Nanobody variants against a DUF4286 domain-containing protein

The site on this actinomycete DUF4286 domain-containing protein poses a mixed chemical problem. A helix presents lysines and an asparagine beside small alanines, while a neighboring loop offers methionine, valine, serine and proline. A binder has to cover nonpolar surface while leaving charges and backbone polar groups with either water or a partner. All structures and binding effects described here are computed rather than measured.

Target sequence: MTRKALLLVHSNAVDGQDDDFNSWYDQVHIPQLLERVPGVVRASRYEASPDRRPLPERYLAVYEIEADDPAAVVKAINKAAAGGELDMSPAMDVSRPPVMALYEPLGGR

Starting nanobody (VHH): EVQLVESGGGLVQAGGSLRLSCVASGIDLAESFIAWYRQPPGNERDWVATIFAFLIAYADSVKGRFTVSRDNAKNTLYLQMNSLEPEDTATYYCWDDTDEIWGQGTLVTVSS

Modelled complex:
Amino acid sequence: MTRKALLLVHSNAVDGQDDDFNSWYDQVHIPQLLERVPGVVRASRYEASPDRRPLPERYLAVYEIEADDPAAVVKAINKAAAGGELDMSPAMDVSRPPVMALYEPLGGR
Amino acid sequence: EVQLVESGGGLVQAGGSLRLSCVASGIDLAESFIAWYRQPPGNERDWVATIFAFLIAYADSVKGRFTVSRDNAKNTLYLQMNSLEPEDTATYYCWDDTDEIWGQGTLVTVSS
Repeated sequence: MTRKALLLVHSNAVDGQDDDFNSWYDQVHIPQLLERVPGVVRASRYEASPDRRPLPERYLAVYEIEADDPAAVVKAINKAAAGGELDMSPAMDVSRPPVMALYEPLGGR
Repeated sequence: EVQLVESGGGLVQAGGSLRLSCVASGIDLAESFIAWYRQPPGNERDWVATIFAFLIAYADSVKGRFTVSRDNAKNTLYLQMNSLEPEDTATYYCWDDTDEIWGQGTLVTVSS
């Protein structure tokens, strides 16, 4: 049974490396996720508005997930990143690790 | 059951070295953001270092003196601590940020 979900990934760039971080994210990371991780069907990126910044993370990636087990897709992303199946960037600030949150449709769809 | 178990703490003279170990079970450390924290007596836990894949970051207070490494075959994270100072006295904790799990800690005492 295929389920729909949204995966929100909040993250920061290493200070002074935002251009490298965003270029890697948009041109390498997202294309590899869409190509190599089954269940990731669409991605979009956002930057925190300067007018309203309640969270410490400056950047947000929103992934649309379609899979029998959306939580397993999140684990597959982490495994692929750690295992070298995704090209990771030193511009990603691991001192402030990404915060991942998974949301499912209200009503169980 | 997921567990993180630290070891290697002890009493050491200033200028000395220690290597701490964090052995994981029930998870694969290679797939997680794993960190070292330390809690000086009577104080809050302070971040020391984080590793994910080949990415490593250190707190300014330990750069050049501490090195994080990982042995994936043993599912073990290491913290090599050199040029220890009395200010490094703390209980050292392993933290799995991905699964939100703490170890129980290992005490390091650096004497002058």

Numbering is sequential along each chain and follows no antibody scheme. In the binder's CDR1, E31 lies against target K79, and F33 against target M92, V94, P97 and P98. In CDR2, T50 meets target V94, F52 covers target A81 and A82, F54 touches target M88, and L55 spans target S89, P90 and V94. Binder A57 and framework W47 rest on target S95, and D97 in CDR3 rests on target P97. Every replacement is made in the binder and compared with the parent sequence, the best design so far.

D97H+D99H+E100K scores above the starting sequence and becomes the parent. In CDR3, H97 keeps the aspartate's contact with target P97 and adds a hydrogen bond to the backbone of target P98. Binder positions 99 and 100 make no lasting contact before or after. The new bond is a plausible cause, although the removal of negative charge may also contribute.

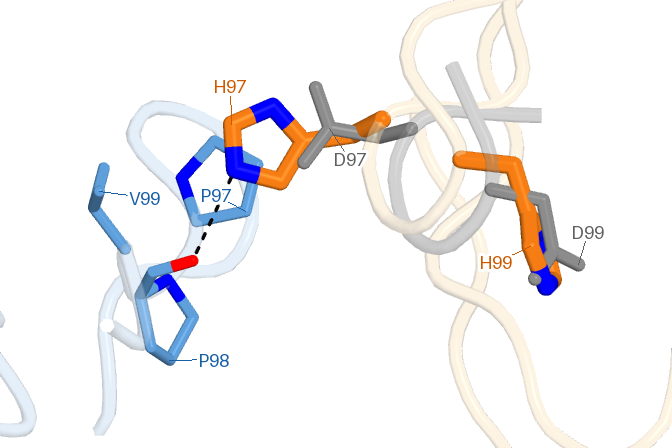
Binder D97H and D99H near target P97, P98 and V99, with old side chains gray, new ones orange and target residues blue. In every panel, a dashed line is a polar contact in that particular model; the text goes by what most predictions agree on, which may be fewer bonds.

F52Y+A53L+L55W+H97D is computed to be strongly unfavorable, and no reliable complex emerges. It enlarges the CDR2 side chains facing target A81, A82 and the S89 to V94 stretch, which may crowd the interface. It also removes the histidine that bonds to target P98.

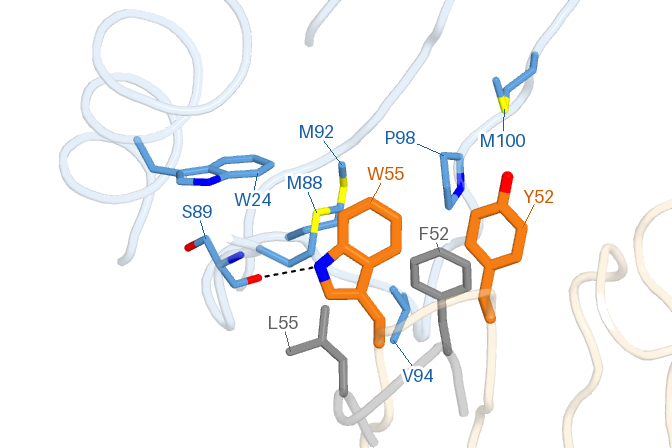
Binder L55W and F52Y with target M88, S89, M92 and V94.

A30G+E31Y+F33N+T50S scores far below the parent sequence, and its placement is uncertain. A small polar asparagine probably cannot replace the binder's F33 ring against target M92, V94, P97 and P98. The residues facing target A82, K79 and V94 change too, so the cause is not isolated.

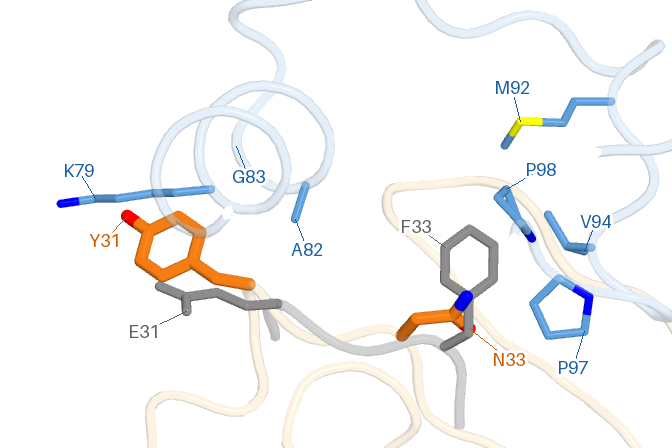
Binder E31Y and F33N with target K79, M92, V94 and P97.

With F33Y alone, the variant is expected to be a weaker binder. The tyrosine touches target M92, V94, P97 and P98 just as phenylalanine does, so the contacts do not explain the loss. In this sequence, the hydroxyl may pay a cost for leaving water without finding a partner.

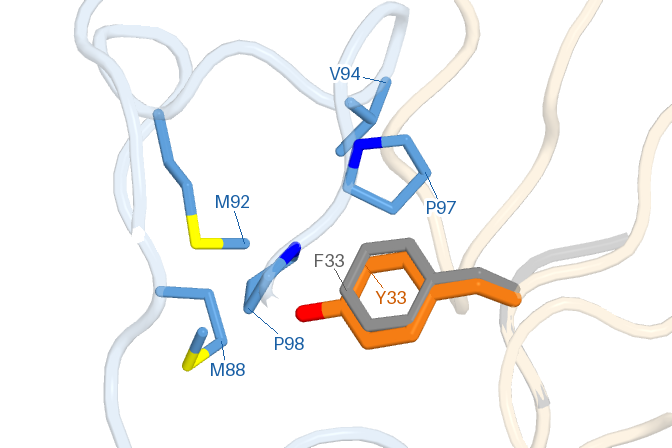
Binder F33Y among target M92, V94, P97 and P98.

A30E+F52L is computed to be highly unfavorable and gives no dependable binding geometry. Leucine lacks the flat ring that binder F52 lays over target A81 and A82, and glutamate puts a charge where binder A30 only grazes target A82. Either could disturb the fit against the helix.

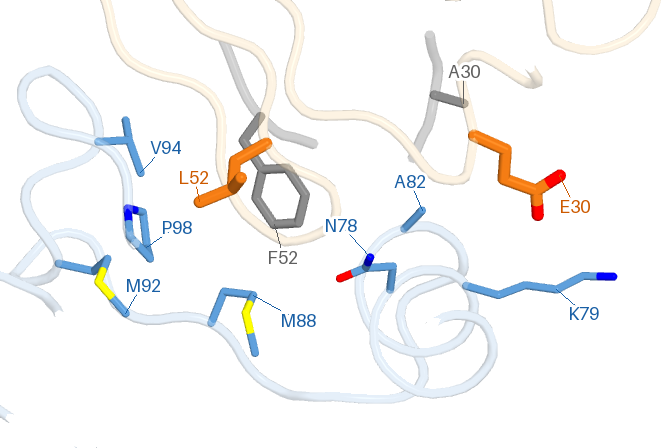
Binder F52L and A30E with target K79, A82 and M88.

T50S+F52Q+A53V also scores far below the parent, without a trustworthy placement. In CDR2, serine drops a methyl group beside target V94, glutamine puts an amide where a ring covers the helical alanines, and valine adds branching against target A82. Lost nonpolar contact and crowding are both possible.

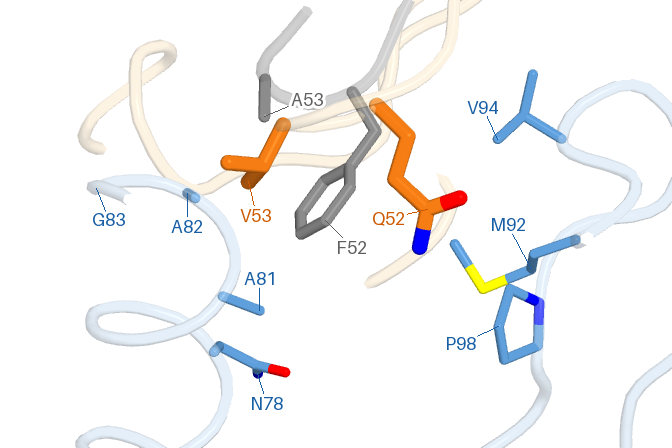
Binder F52Q and A53V, overlaid on the parent's pose, near target A81 and A82.

The variant E31D+A53F+I56W is expected to be a much weaker binder, and its orientation is unresolved. In the parent, A53 sits directly against target A82, while I56 only brushes target V94. Large rings at these positions seem a likelier problem than the shorter acid facing target K79.

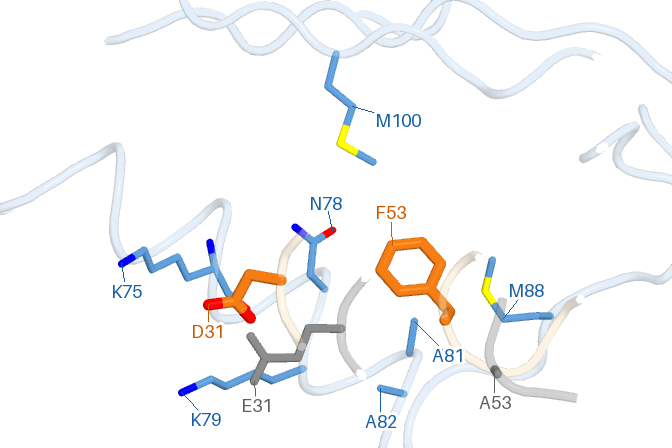
Binder A53F and E31D with target N78, K79, A81 and A82.

For E31M+F52W, the computed effect is strongly unfavorable. Binder M31 reaches target N78 as well as K79, but offers no charge to complement the lysine. Binder W52 keeps target A81, leaves A82 and extends to M88, M92 and V94. This wider reach does not rescue the variant, perhaps because the larger ring disturbs the fit or the acid is missed.

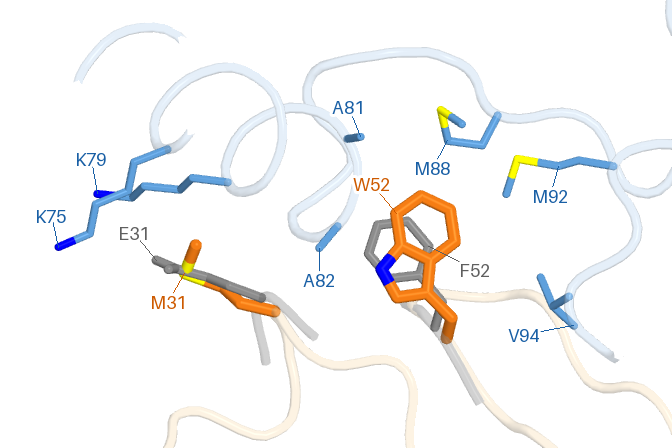
Binder F52W and E31M with target K79, A81, M88 and M92.

F33M+T50Y+I56W scores far below the parent and cannot be placed with confidence. A flexible chain replaces the CDR1 ring on target P97 and P98, and bulky aromatics replace the CDR2 residues beside target V94. There may be too little room around that valine.

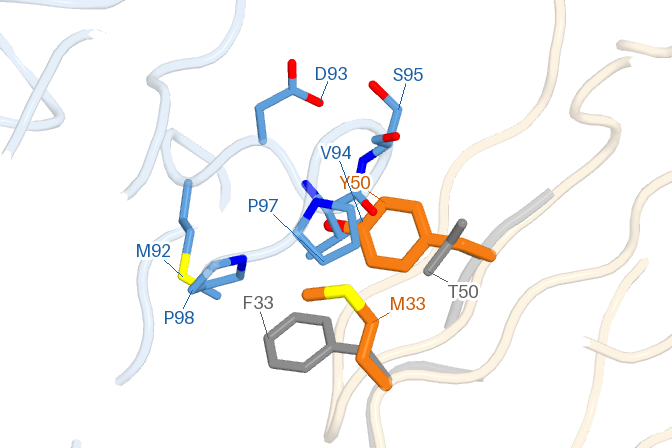
Binder F33M and T50Y, overlaid on the parent's pose, near target V94, P97 and P98.

E31D+F33Y+F54N+T98D is computed to be favorable, and all four replacements are carried forward. Binder D31 stays on target K79, while Y33 keeps target M92, P97 and P98 but loses V94. Binder F54 has no steady contact in this parent, nor does its replacement, and binder position 98 still only skims target N78. Since F33Y alone is unfavorable, the other replacements probably offset it or alter its setting. The contacts give no clear explanation, although extra negative charge near the lysine-bearing helix could help.

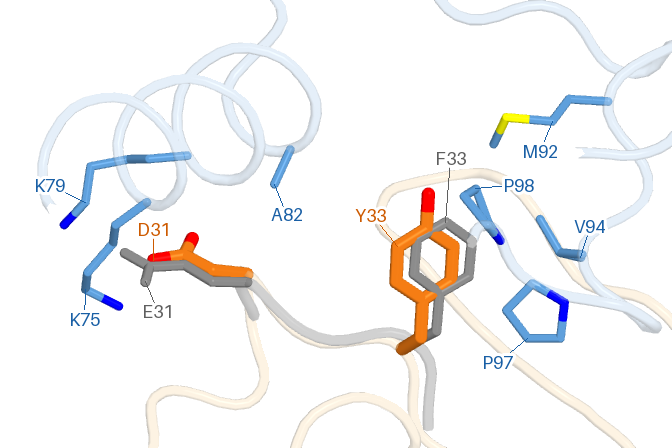
Binder F33Y and E31D with target K79, M92, P97 and P98.

Against this new parent, D31Y+A53L+L55H+A57Y is expected to be a far weaker binder. No reliable complex is predicted. The variant removes the acid beside target K79, makes the leucine contact with target S89 and V94 more polar, and enlarges the alanines facing target A82 and S95. Those small residues may be what permits a close approach.

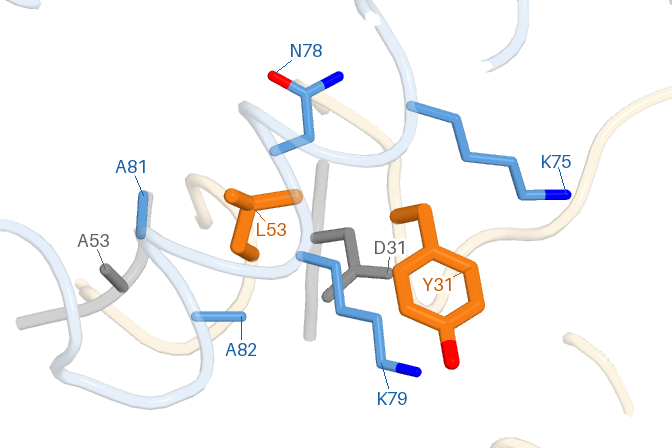
Binder D31Y and A53L with target K79, A81 and A82.

A30Y+D31T+Y33D+H97W scores far below the parent. On the helix, binder Y30 settles on target A82 and hydrogen bonds to the G83 backbone, while binder T31 keeps target K79 and bonds through its own backbone to N78. On the loop, however, binder D33 and W97 retain only target P97, and the bond to P98 disappears. Binder F52 shifts from target A81 to M92, V94 and P98, and binder A53 leaves target A82. The new helix bonds apparently cannot repay these losses.

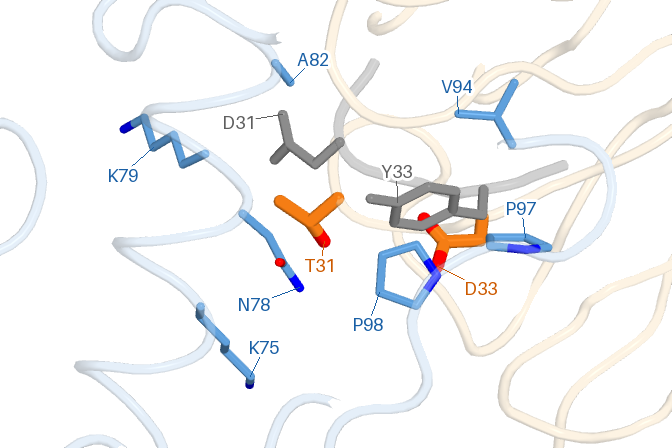
Binder D31T and Y33D with target N78, K79, P97 and P98.

D31S+T50W+H97I is computed to be very unfavorable, with no well-defined pose. Serine removes the charge beside target K79, tryptophan adds considerable bulk at target V94, and an isoleucine side chain cannot hydrogen bond to target P98. Any of these could contribute.

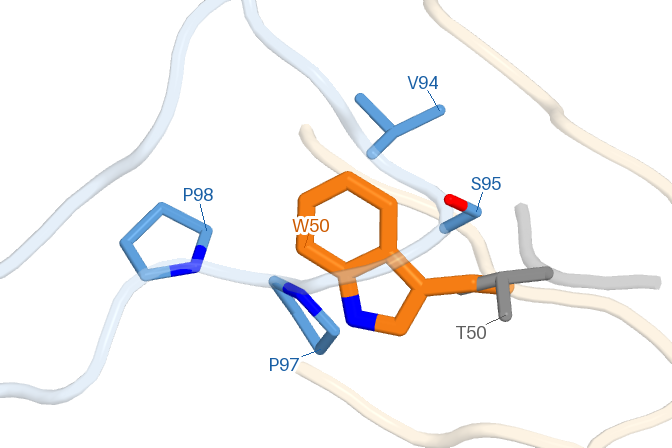
Binder T50W with target V94, S95, P97 and P98.

S32Y scores about level with the parent sequence, which is retained. The CDR1 serine has no stable contact, and tyrosine only grazes target K75 and N78. Elsewhere, binder Y33 gains target V94 and binder L55 gains target M88, with no clear net benefit.

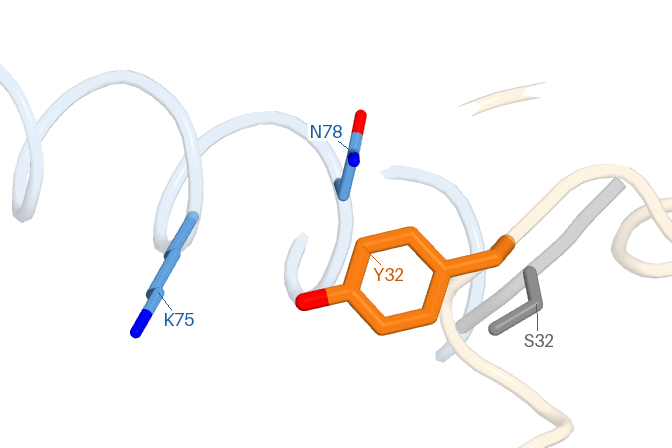
Binder S32Y beside target K75 and N78.

With T50I alone, the variant is expected to be a much weaker binder. Threonine rests on target V94, whereas isoleucine contacts target P97. Binder F52 moves off target A81 onto M92, V94 and P98, binder Y33 loses target M92, and binder A53 loses target A82. A modestly larger side chain without a hydroxyl thus appears sufficient to displace CDR2 from the helix.

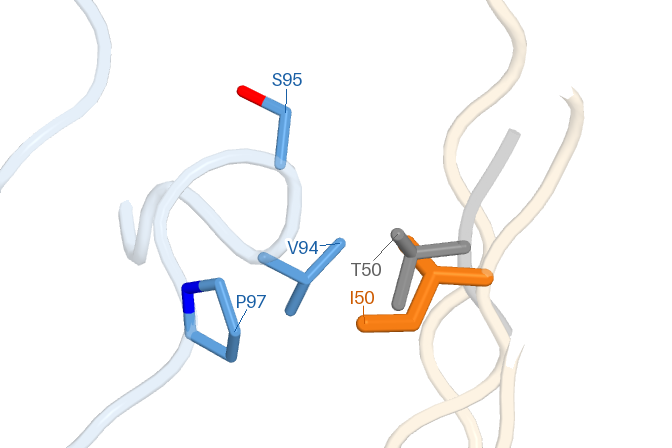
Binder T50I with target V94, S95 and P97.

I34M scores above the parent and is kept. Neither side chain at this CDR1 position makes a steady target contact, so the effect is probably indirect, perhaps through packing within the nanobody. The backbone of binder D31 gains a hydrogen bond to target N78, binder Y33 regains target V94, and binder T50 bonds to that valine's backbone. Binder A57 loses its contact with target S95.

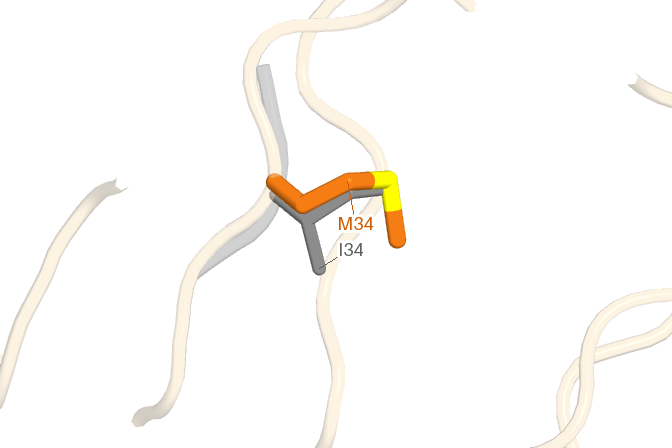
Binder I34M, with no target residue near enough to be drawn.

D28Q+S32Y is computed to be favorable and joins the parent sequence. In CDR1, Q28 gives up the aspartate's faint contact with target K79, while Y32 lightly touches target K75 and N78. Binder N54 gains a hydrogen bond to the backbone of target M88, and binder D31 loses its bond to target N78. Because S32Y alone is neutral in the earlier parent, the gain may reflect D28Q, the pairing, or the presence of binder M34.

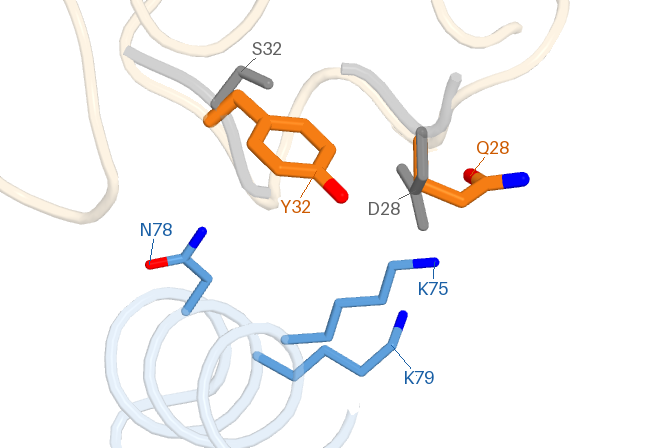
Binder S32Y and D28Q with target K75, N78 and K79.

L55D+H97R scores far below the parent, and its binding mode is uncertain. Aspartate puts a charge where binder L55 covers the nonpolar target residues M88 and V94. Arginine is longer and more flexible than histidine and may not reproduce its fit on target P97 or its bond to P98.

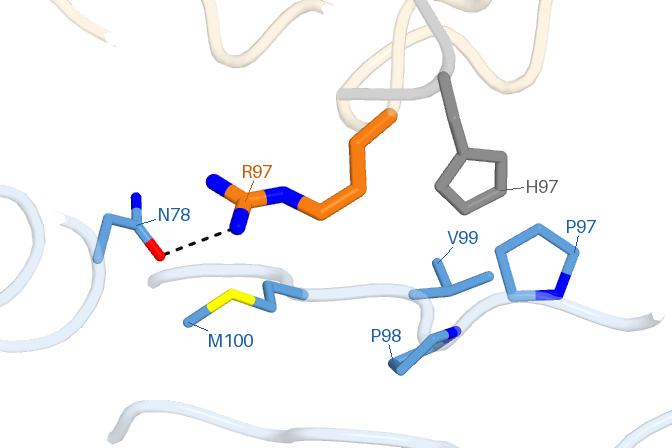
Binder H97R with target P97, P98 and V99.

The best design overall is D28Q+E31D+S32Y+F33Y+I34M+F54N+D97H+T98D+D99H+E100K. It is expected to be a far stronger binder than the starting nanobody, and its interface is predicted with confidence.

Final sequence: EVQLVESGGGLVQAGGSLRLSCVASGIQLADYYMAWYRQPPGNERDWVATIFANLIAYADSVKGRFTVSRDNAKNTLYLQMNSLEPEDTATYYCWDHDHKIWGQGTLVTVSS

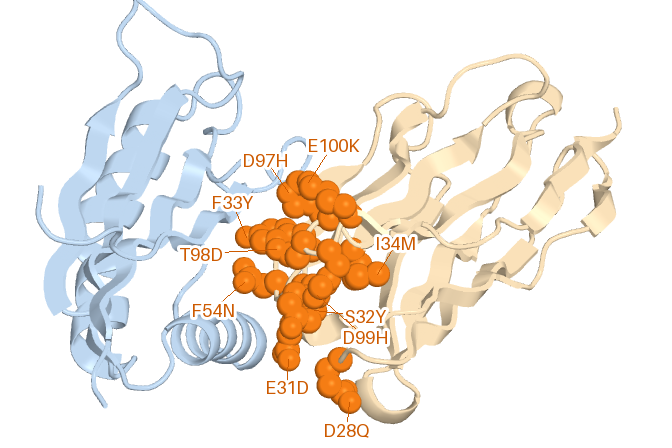
The whole final complex, with the target pale blue, the binder pale orange and side chains that differ from the start as orange spheres.

Against this target, the predictions favor closely fitted nonpolar contacts supported by hydrogen bonds to the loop backbone. On the loop, that means an aromatic residue at binder position 33 over target V94, P97 and P98, and leucine at binder position 55 against target M88 and V94. Binder T50, N54 and H97 supply compact polar groups and bond to the backbones of target V94, M88 and P98, respectively, while binder W47 and A57 rest on target S95 in the final model. On the helix, the favored arrangement has binder F52 on target A81 and an acid at binder position 31, where aspartate forms a salt bridge with target K79. Methionine at binder position 34 helps without steady target contact.

The predictions argue against enlarging binder T50, the clearest warning because T50I is tested alone. On evidence from combined replacements only, they also disfavor added bulk at binder A53 or I56, loss of the ring at position 33, and replacement of F52, L55 or H97. Reaching more of the target brings no predicted advantage when it comes at the expense of this fit.